Binder design against an RGF1 inducible transcription factor 1-like protein

The target is protein RGF1 INDUCIBLE TRANSCRIPTION FACTOR 1-like from Magnolia sinica, possibly a single domain of it.

Target sequence: MHETARKNEKNIFCLDCYTSIYPHCLSLHRSHRLLQIRRYVYHDVIQLDDLEKLIDCNFVQSYTTNKAKVVFLNHRPQSRPFKSSGNSCYTCERSLQDPYIFCSLFCKVTTIN

Starting binder, 76 residues: SRIARRKFRSLLEYLEKQTGKKLEEYNKEQLIDMLVEAKTEQEFEQHFDLVDEVFGLVSDSVYKQFYQVWLELISQ

A model of the two together, with the target as the first chain:
Amino acid sequence: MHETARKNEKNIFCLDCYTSIYPHCLSLHRSHRLLQIRRYVYHDVIQLDDLEKLIDCNFVQSYTTNKAKVVFLNHRPQSRPFKSSGNSCYTCERSLQDPYIFCSLFCKVTTIN
Amino acid sequence: SRIARRKFRSLLEYLEKQTGKKLEEYNKEQLIDMLVEAKTEQEFEQHFDLVDEVFGLVSDSVYKQFYQVWLELISQ
Repeated sequence: MHETARKNEKNIFCLDCYTSIYPHCLSLHRSHRLLQIRRYVYHDVIQLDDLEKLIDCNFVQSYTTNKAKVVFLNHRPQSRPFKSSGNSCYTCERSLQDPYIFCSLFCKVTTIN
Repeated sequence: SRIARRKFRSLLEYLEKQTGKKLEEYNKEQLIDMLVEAKTEQEFEQHFDLVDEVFGLVSDSVYKQFYQVWLELISQ
């Protein structure tokens, strides 16, 4: 059994449609590549282990929490400039650690397509 | 790492008082997890960005206090 989905939340991301969907819309996306959305610090994230099974994520900035890696689903505003020089997200220009190119899943999938 | 987590929690609670912004316990634990799990200074800077997002850009003095807790943690 996967994590219990709440009916009133778009907590599934469809890689083929580039959109979040409600659990009750799953039948419309049966043949599509779907990912569970989780909430971390008020933001939607995707577990890296799940994402890597479906696409190449080597250049998407990841974050570590509880010994697991996640990527953010969407870009976030940036308040503090990084001290070290590094890359900027190709899509939204947020500062990134070298060698990453995308700050989030959505930035990657919308730019590459 | 229990000591580092308590120190991070105290600093987050200080920020709650200073800004008037209250975090749910689950979200506070998530911030603490991300701070503890940083392995490099660059990771710490990126993870700390979440603290700035929640509370607004924190002062350099407060940032340094979080940073010192993290340095103590990784030196063990």

The structures and the binding outcomes below were all estimated by computation, and none has been measured.

The first candidate was D33Y + L50I, made on the starting binder. For this pair, predicted binding to the target was about steady, so the starting binder remained the current lead. Binder D33, on helix 2, had only grazed the target's T65 and N66, while Y33 settled against N66. Binder L50, on helix 3, had rested on the target's F72, and I50 moved to V41. Elsewhere, binder L31 lost V41 and E37 lost T65. The new contacts may simply have offset the lost ones.

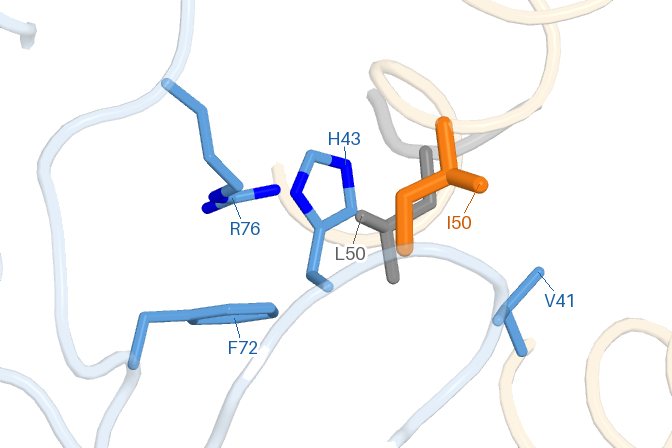
L50I in close-up, with the old side chain in gray, the new one in orange and the target's V41, H43, F72 and R76 in blue. In every panel, a dashed line is a polar contact in that particular model; the text goes by what most predictions agree on, which may be fewer bonds.

The second candidate was Q42L + L50K. In simulations of the complex with the target, it was predicted to bind far less favorably than the current lead, which stayed in place. Both positions are on helix 3, where Q42 had touched the target's Q97 and L50 its F72. The model gave no reliable placement for either new side chain, so their contacts cannot be read. Putting a charge where a greasy side chain had met a phenylalanine may have hurt, but the two changes were not separated.

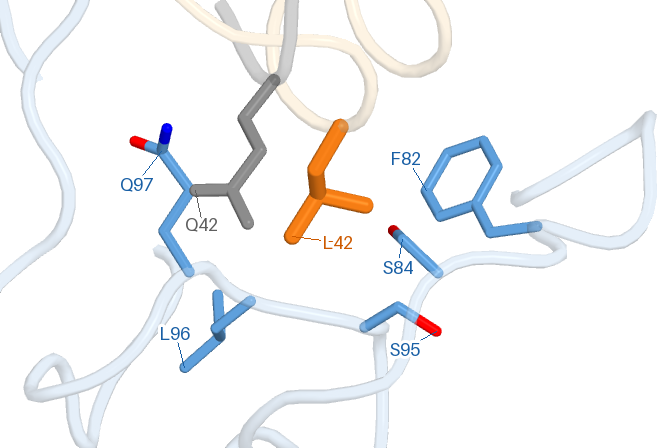
Q42L in close-up, with the target's F82, S84, S95, L96 and Q97.

The third candidate was E53F + Y63R. Scoring it suggested roughly unchanged binding to the target, and the lead was kept. On helix 3, E53 had hydrogen-bonded to the target's H43 and formed salt bridges with R76 and R94; F53 kept only packing against H43. On helix 4, R63 still lay on the target's R80, as the binder's Y63 had, despite the like charge. Binder Q30 and E45 gained hydrogen bonds, to Y40 and to the backbone of K83 and S84, while M34 lost T65. Those gains may have made up for the lost salt bridges.

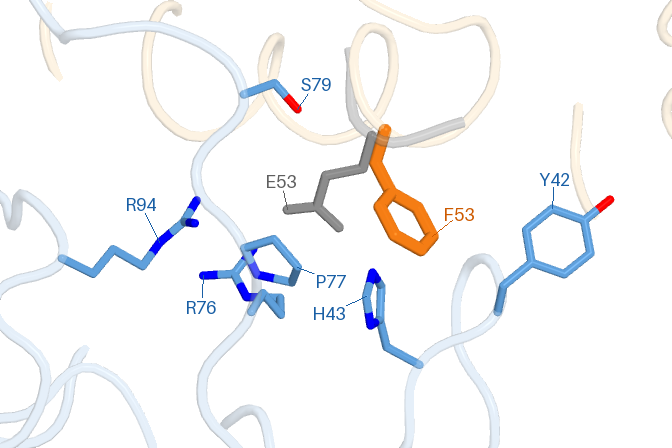
E53F in close-up, with the target's Y42, H43, R76, P77, S79 and R94.

The fourth candidate was N27L + D33H + D52W. On the target, the prediction was a probable impairment, and the lead did not change. N27, on helix 2, had hydrogen-bonded to the target's Y42, and D52, on helix 3, had paired with the positive charge of R80. D33 had made only slight contact. None of the three new side chains was placed reliably. Leucine cannot hydrogen-bond through its side chain and tryptophan carries no charge, which may explain part of the loss.

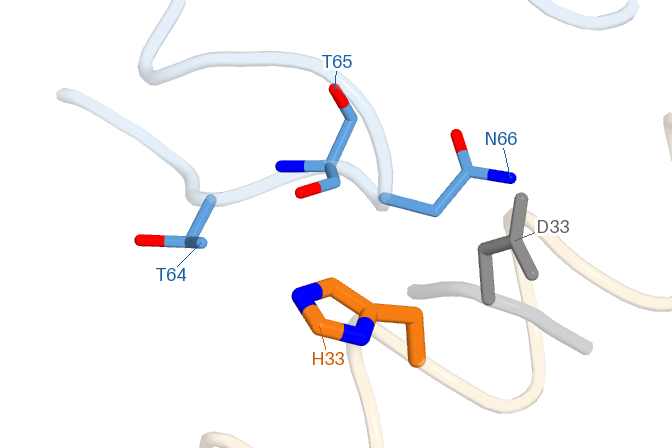
D33H in close-up, with the target's T64, T65 and N66.

Consider next E37K + L50Q, which was predicted to worsen binding relative to the current lead and was dropped. E37, on helix 2, had lain along the target's T64, T65 and N66, and L50 had again been the residue against F72. Neither replacement had a dependable position in the model. One plausible inference is that polar glutamine suits the greasy spot at position 50 less well than leucine, though E37K may share the blame.

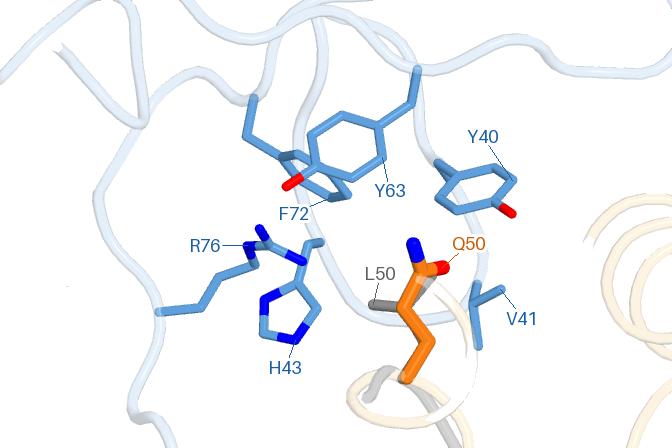
L50Q in close-up, with the target's Y40, V41, H43, Y63, F72 and R76.

The sixth candidate was L23V + E43Q. The predicted change in binding was an increase, and this design became the current lead. In the loop before helix 2, L23 had packed on the target's Y42, and the smaller V23 only brushed it. On helix 3, E43 had scarcely met the target's Q97, whereas Q43 packed against it. Nearby, the side chains of binder Q42 and E45 gained hydrogen bonds to the backbone of S85 and K83. A neutral amide may sit more easily beside Q97 than a charged acid, but the pair was scored only together.

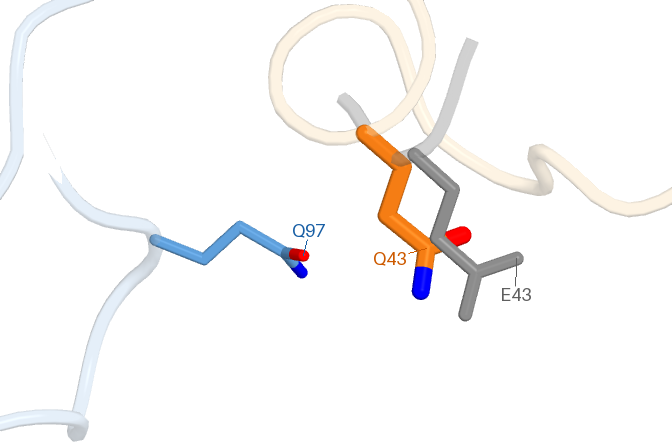
E43Q in close-up, with the target's Q97.

The seventh candidate, built on that new lead, was L57P + F66T + Y67K. For these changes, predicted binding to the target was lower, and the lead held. L57, in the loop between helices 3 and 4, had packed on the target's R80; P57 kept no lasting contact. Binder F66 and Y67, on helix 4, had none to begin with, but K67 came near the target's K83. That meeting of like charges may have counted against the design. Binder E45 also lost its bond to the K83 backbone, and L50 lost R76.

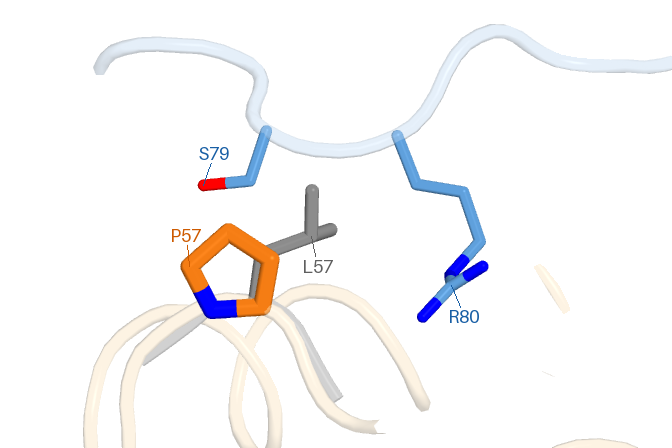
L57P in close-up, with the target's S79 and R80.

The eighth candidate was E45F + E53W + Y63D. In simulations of the complex, it was predicted to bind far less favorably than the current lead, which was retained. On helix 3, E45 had packed on the target's F82 and hydrogen-bonded to K83 and S84, while E53 had bonded to H43 and paired with R76. On helix 4, the binder's Y63 had covered R80. The new side chains had no trustworthy placement. Swapping two acids for uncharged aromatics probably gave up useful polar contacts.

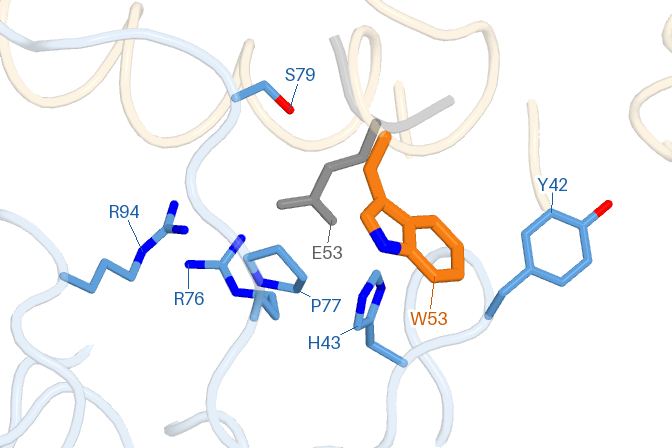
E53W in close-up, with the target's Y42, H43, R76, P77, S79 and R94.

The ninth candidate was E45Q + Q46W + E53Y, all on helix 3. Scoring it suggested poorer binding to the target, and the lead stayed. W46 touched more of the target than Q46 had, reaching Q61, Y63, F82, R94, S95 and L96, but it gave up hydrogen bonds to Q61 and the S95 backbone. Q45 kept F82 and lost its bonds to K83 and S84. Y53 kept H43 and lost the salt bridge to R76. Extra bulk at position 46 may not have repaid those polar losses.

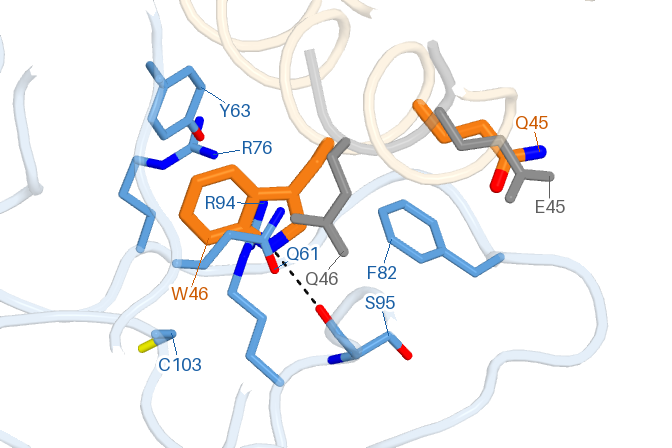
E45Q and Q46W in close-up, with the target's Q61, Y63, R76, F82, R94, S95 and C103.

The tenth candidate was F48M + L57P. On the target, the prediction was another probable impairment, with no change of lead. F48, on helix 3, had packed on the target's R80, and M48 made no stable contact. P57 touched S79 and R80 only lightly. Binder Q30 gained a bond to the R39 backbone but lost its packing on V41. An aromatic ring often stacks well on arginine, so losing F48 may have mattered.

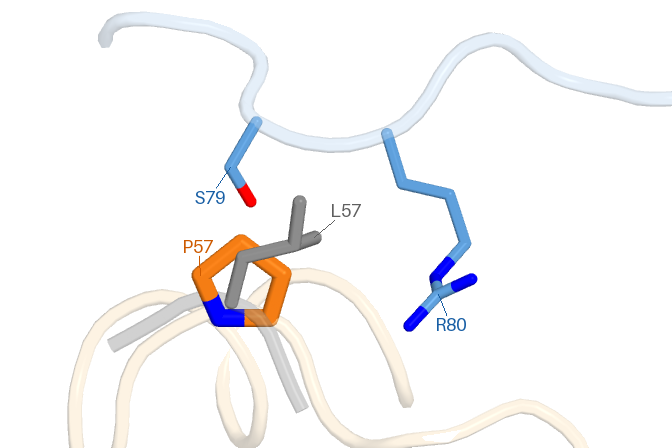
L57P in close-up, made together with F48M, with the target's S79 and R80.

Consider L57P + S59P, two changes in the same loop, which were predicted to worsen binding; the lead was unchanged. P57 again met S79 and R80 only lightly, and position 59 touched nothing before or after. Binder V23, D52 and E53 gained contacts with the target's Y42, R80 and R94, while L50 lost R76. On balance, these contacts do not explain the poorer prediction.

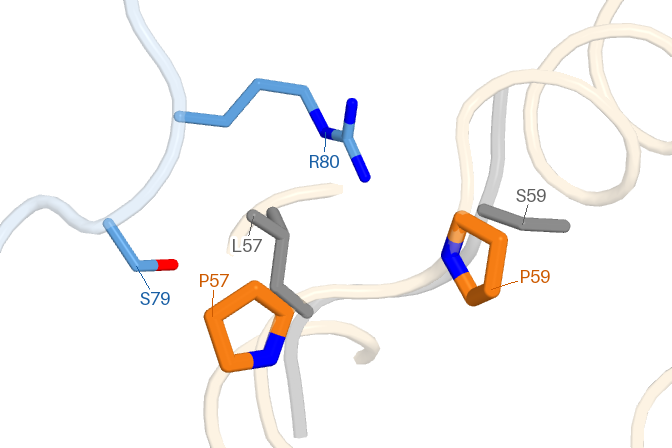
L57P and S59P in close-up, with the target's S79 and R80.

The twelfth candidate was V23S + Q42K. The predicted change in binding was a large decrease, and the lead was kept. V23 had only brushed the target's Y42. Q42 had packed on S84 and Q97, with its side chain hydrogen-bonded to the S85 backbone. Neither new side chain was placed with confidence. Loss of glutamine's neutral amide may be part of the reason, which would also fit Q42L.

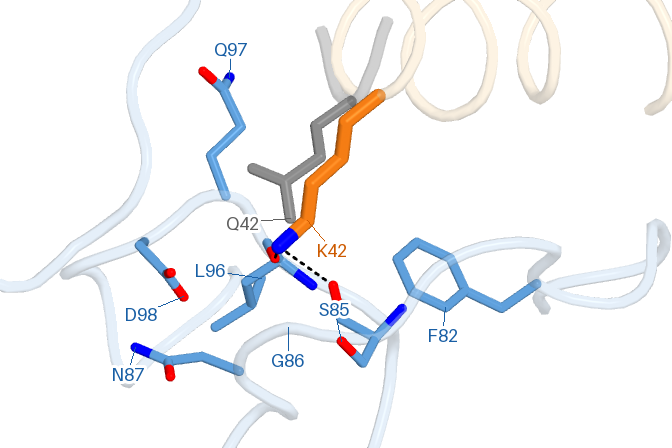
Q42K in close-up, with the target's F82, S85, G86, N87, L96, Q97 and D98.

The thirteenth candidate was R5L + Q46L. For this pair, predicted binding to the target was higher, and it became the current lead. Position 5, on helix 1, had no lasting target contact before or after. L46 gave up the hydrogen bonds of Q46 but packed on the target's Q61, Y63, F82 and Q97. Binder M34 also reached Y63, and E53 regained its salt bridge with R94, while L50 lost R76. A greasy side chain of moderate size probably suits Y63 and F82, although R5L was not tested apart.

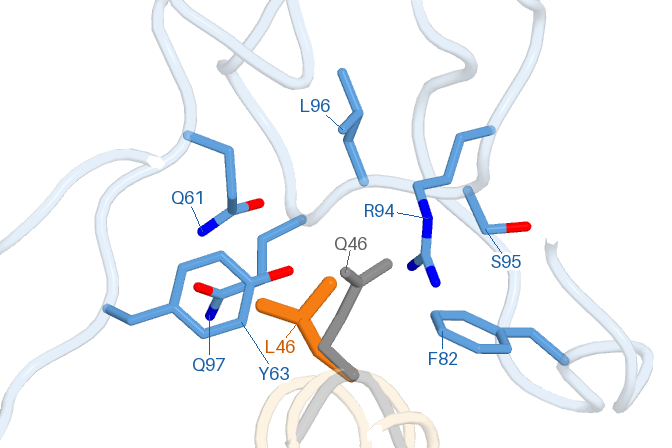
Q46L in close-up, with the target's Q61, Y63, F82, R94, S95, L96 and Q97.

The fourteenth candidate, made on this newer lead, was N27D + L46N. In simulations of the complex, it was predicted to bind far less favorably than the current lead, which stayed. D27 lost the hydrogen bond to the target's Y42 and only skimmed V41 and Y42. N46 hydrogen-bonded to the target's Y63 and still packed on Y63 and F82, but it lost Q61 and Q97. Binder E53 lost R94 again. The smaller, polar asparagine probably covered this greasy patch less well.

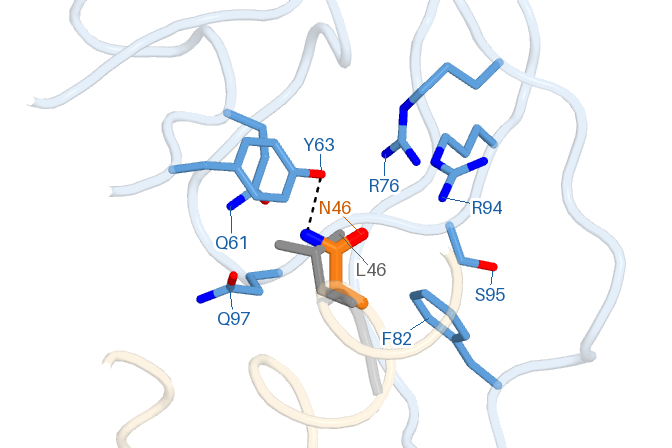
L46N in close-up, with the target's Q61, Y63, R76, F82, R94, S95 and Q97.

The fifteenth candidate was V23M + L31V. Scoring it suggested poorer binding to the target, so the lead carried on. M23 touched Y42 as lightly as V23 had, and V31, on helix 2, stayed packed on the target's V41. Binder E24, D49 and L50 gained contacts with Y42, R76 and V41, and only E37 lost one, to T65. The contacts leave this result unexplained.

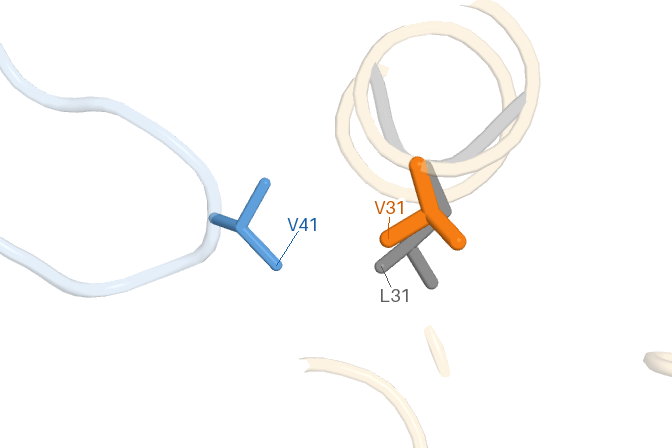
L31V in close-up, with the target's V41.

The sixteenth candidate was Q30E + L31V + L57P. On the target, the prediction was a probable improvement, and this design became the lead. E30, on helix 2, kept the contacts of Q30 with Y40 and V41, and its side chain added a hydrogen bond to the backbone of the target's M1. V31 still packed on V41. P57 kept S79 but lost R80, while binder F48 and L50 gained R80 and V41. The extra bond from E30 may have helped, but no candidate isolated it.

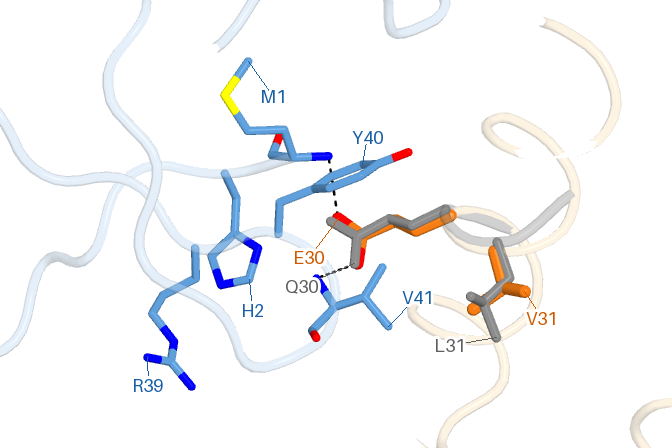
Q30E and L31V in close-up, with the target's M1, H2, R39, Y40 and V41.

That last candidate was the best of the series, with predicted binding far better than the starting binder's. It carries R5L, L23V, Q30E, L31V, E43Q, Q46L and L57P.

Final design: SRIALRKFRSLLEYLEKQTGKKVEEYNKEEVIDMLVEAKTEQQFELHFDLVDEVFGPVSDSVYKQFYQVWLELISQ

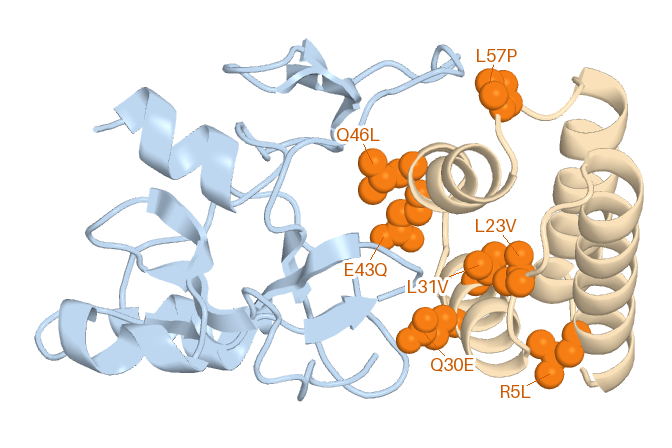
The whole final complex, with the target in pale blue, the binder in pale orange and the side chains that differ from the start shown as orange spheres.

Taken together, the predictions favor a binder that answers this target's arginines with acids and its greasy patches with side chains of moderate size. In the final model, binder D49 and E53 pair with R94, E53 also with R76, and D52 and D60 with R80. Position 53 is less strict than it looks, since E53F came out level alongside Y63R, while tryptophan and tyrosine appeared only in poorer mixtures.

Position 46 favors leucine, which covers the target's Y63 and F82; tryptophan and asparagine there both belonged to weaker candidates. Position 50 favors leucine, with isoleucine apparently tolerated, and lysine or glutamine best avoided. At 42, a neutral amide looks preferable to leucine or lysine. E45 is worth keeping for its bonds to K83 and S84, and N27 for its bond to Y42. An aromatic ring at 48 seems suited to R80.

Some lessons must stay loose. L31V and L57P each appeared in both poorer and better candidates, so their value seems to depend on what accompanies them. Nearly all these changes were scored in groups, and testing them singly would be the natural next step.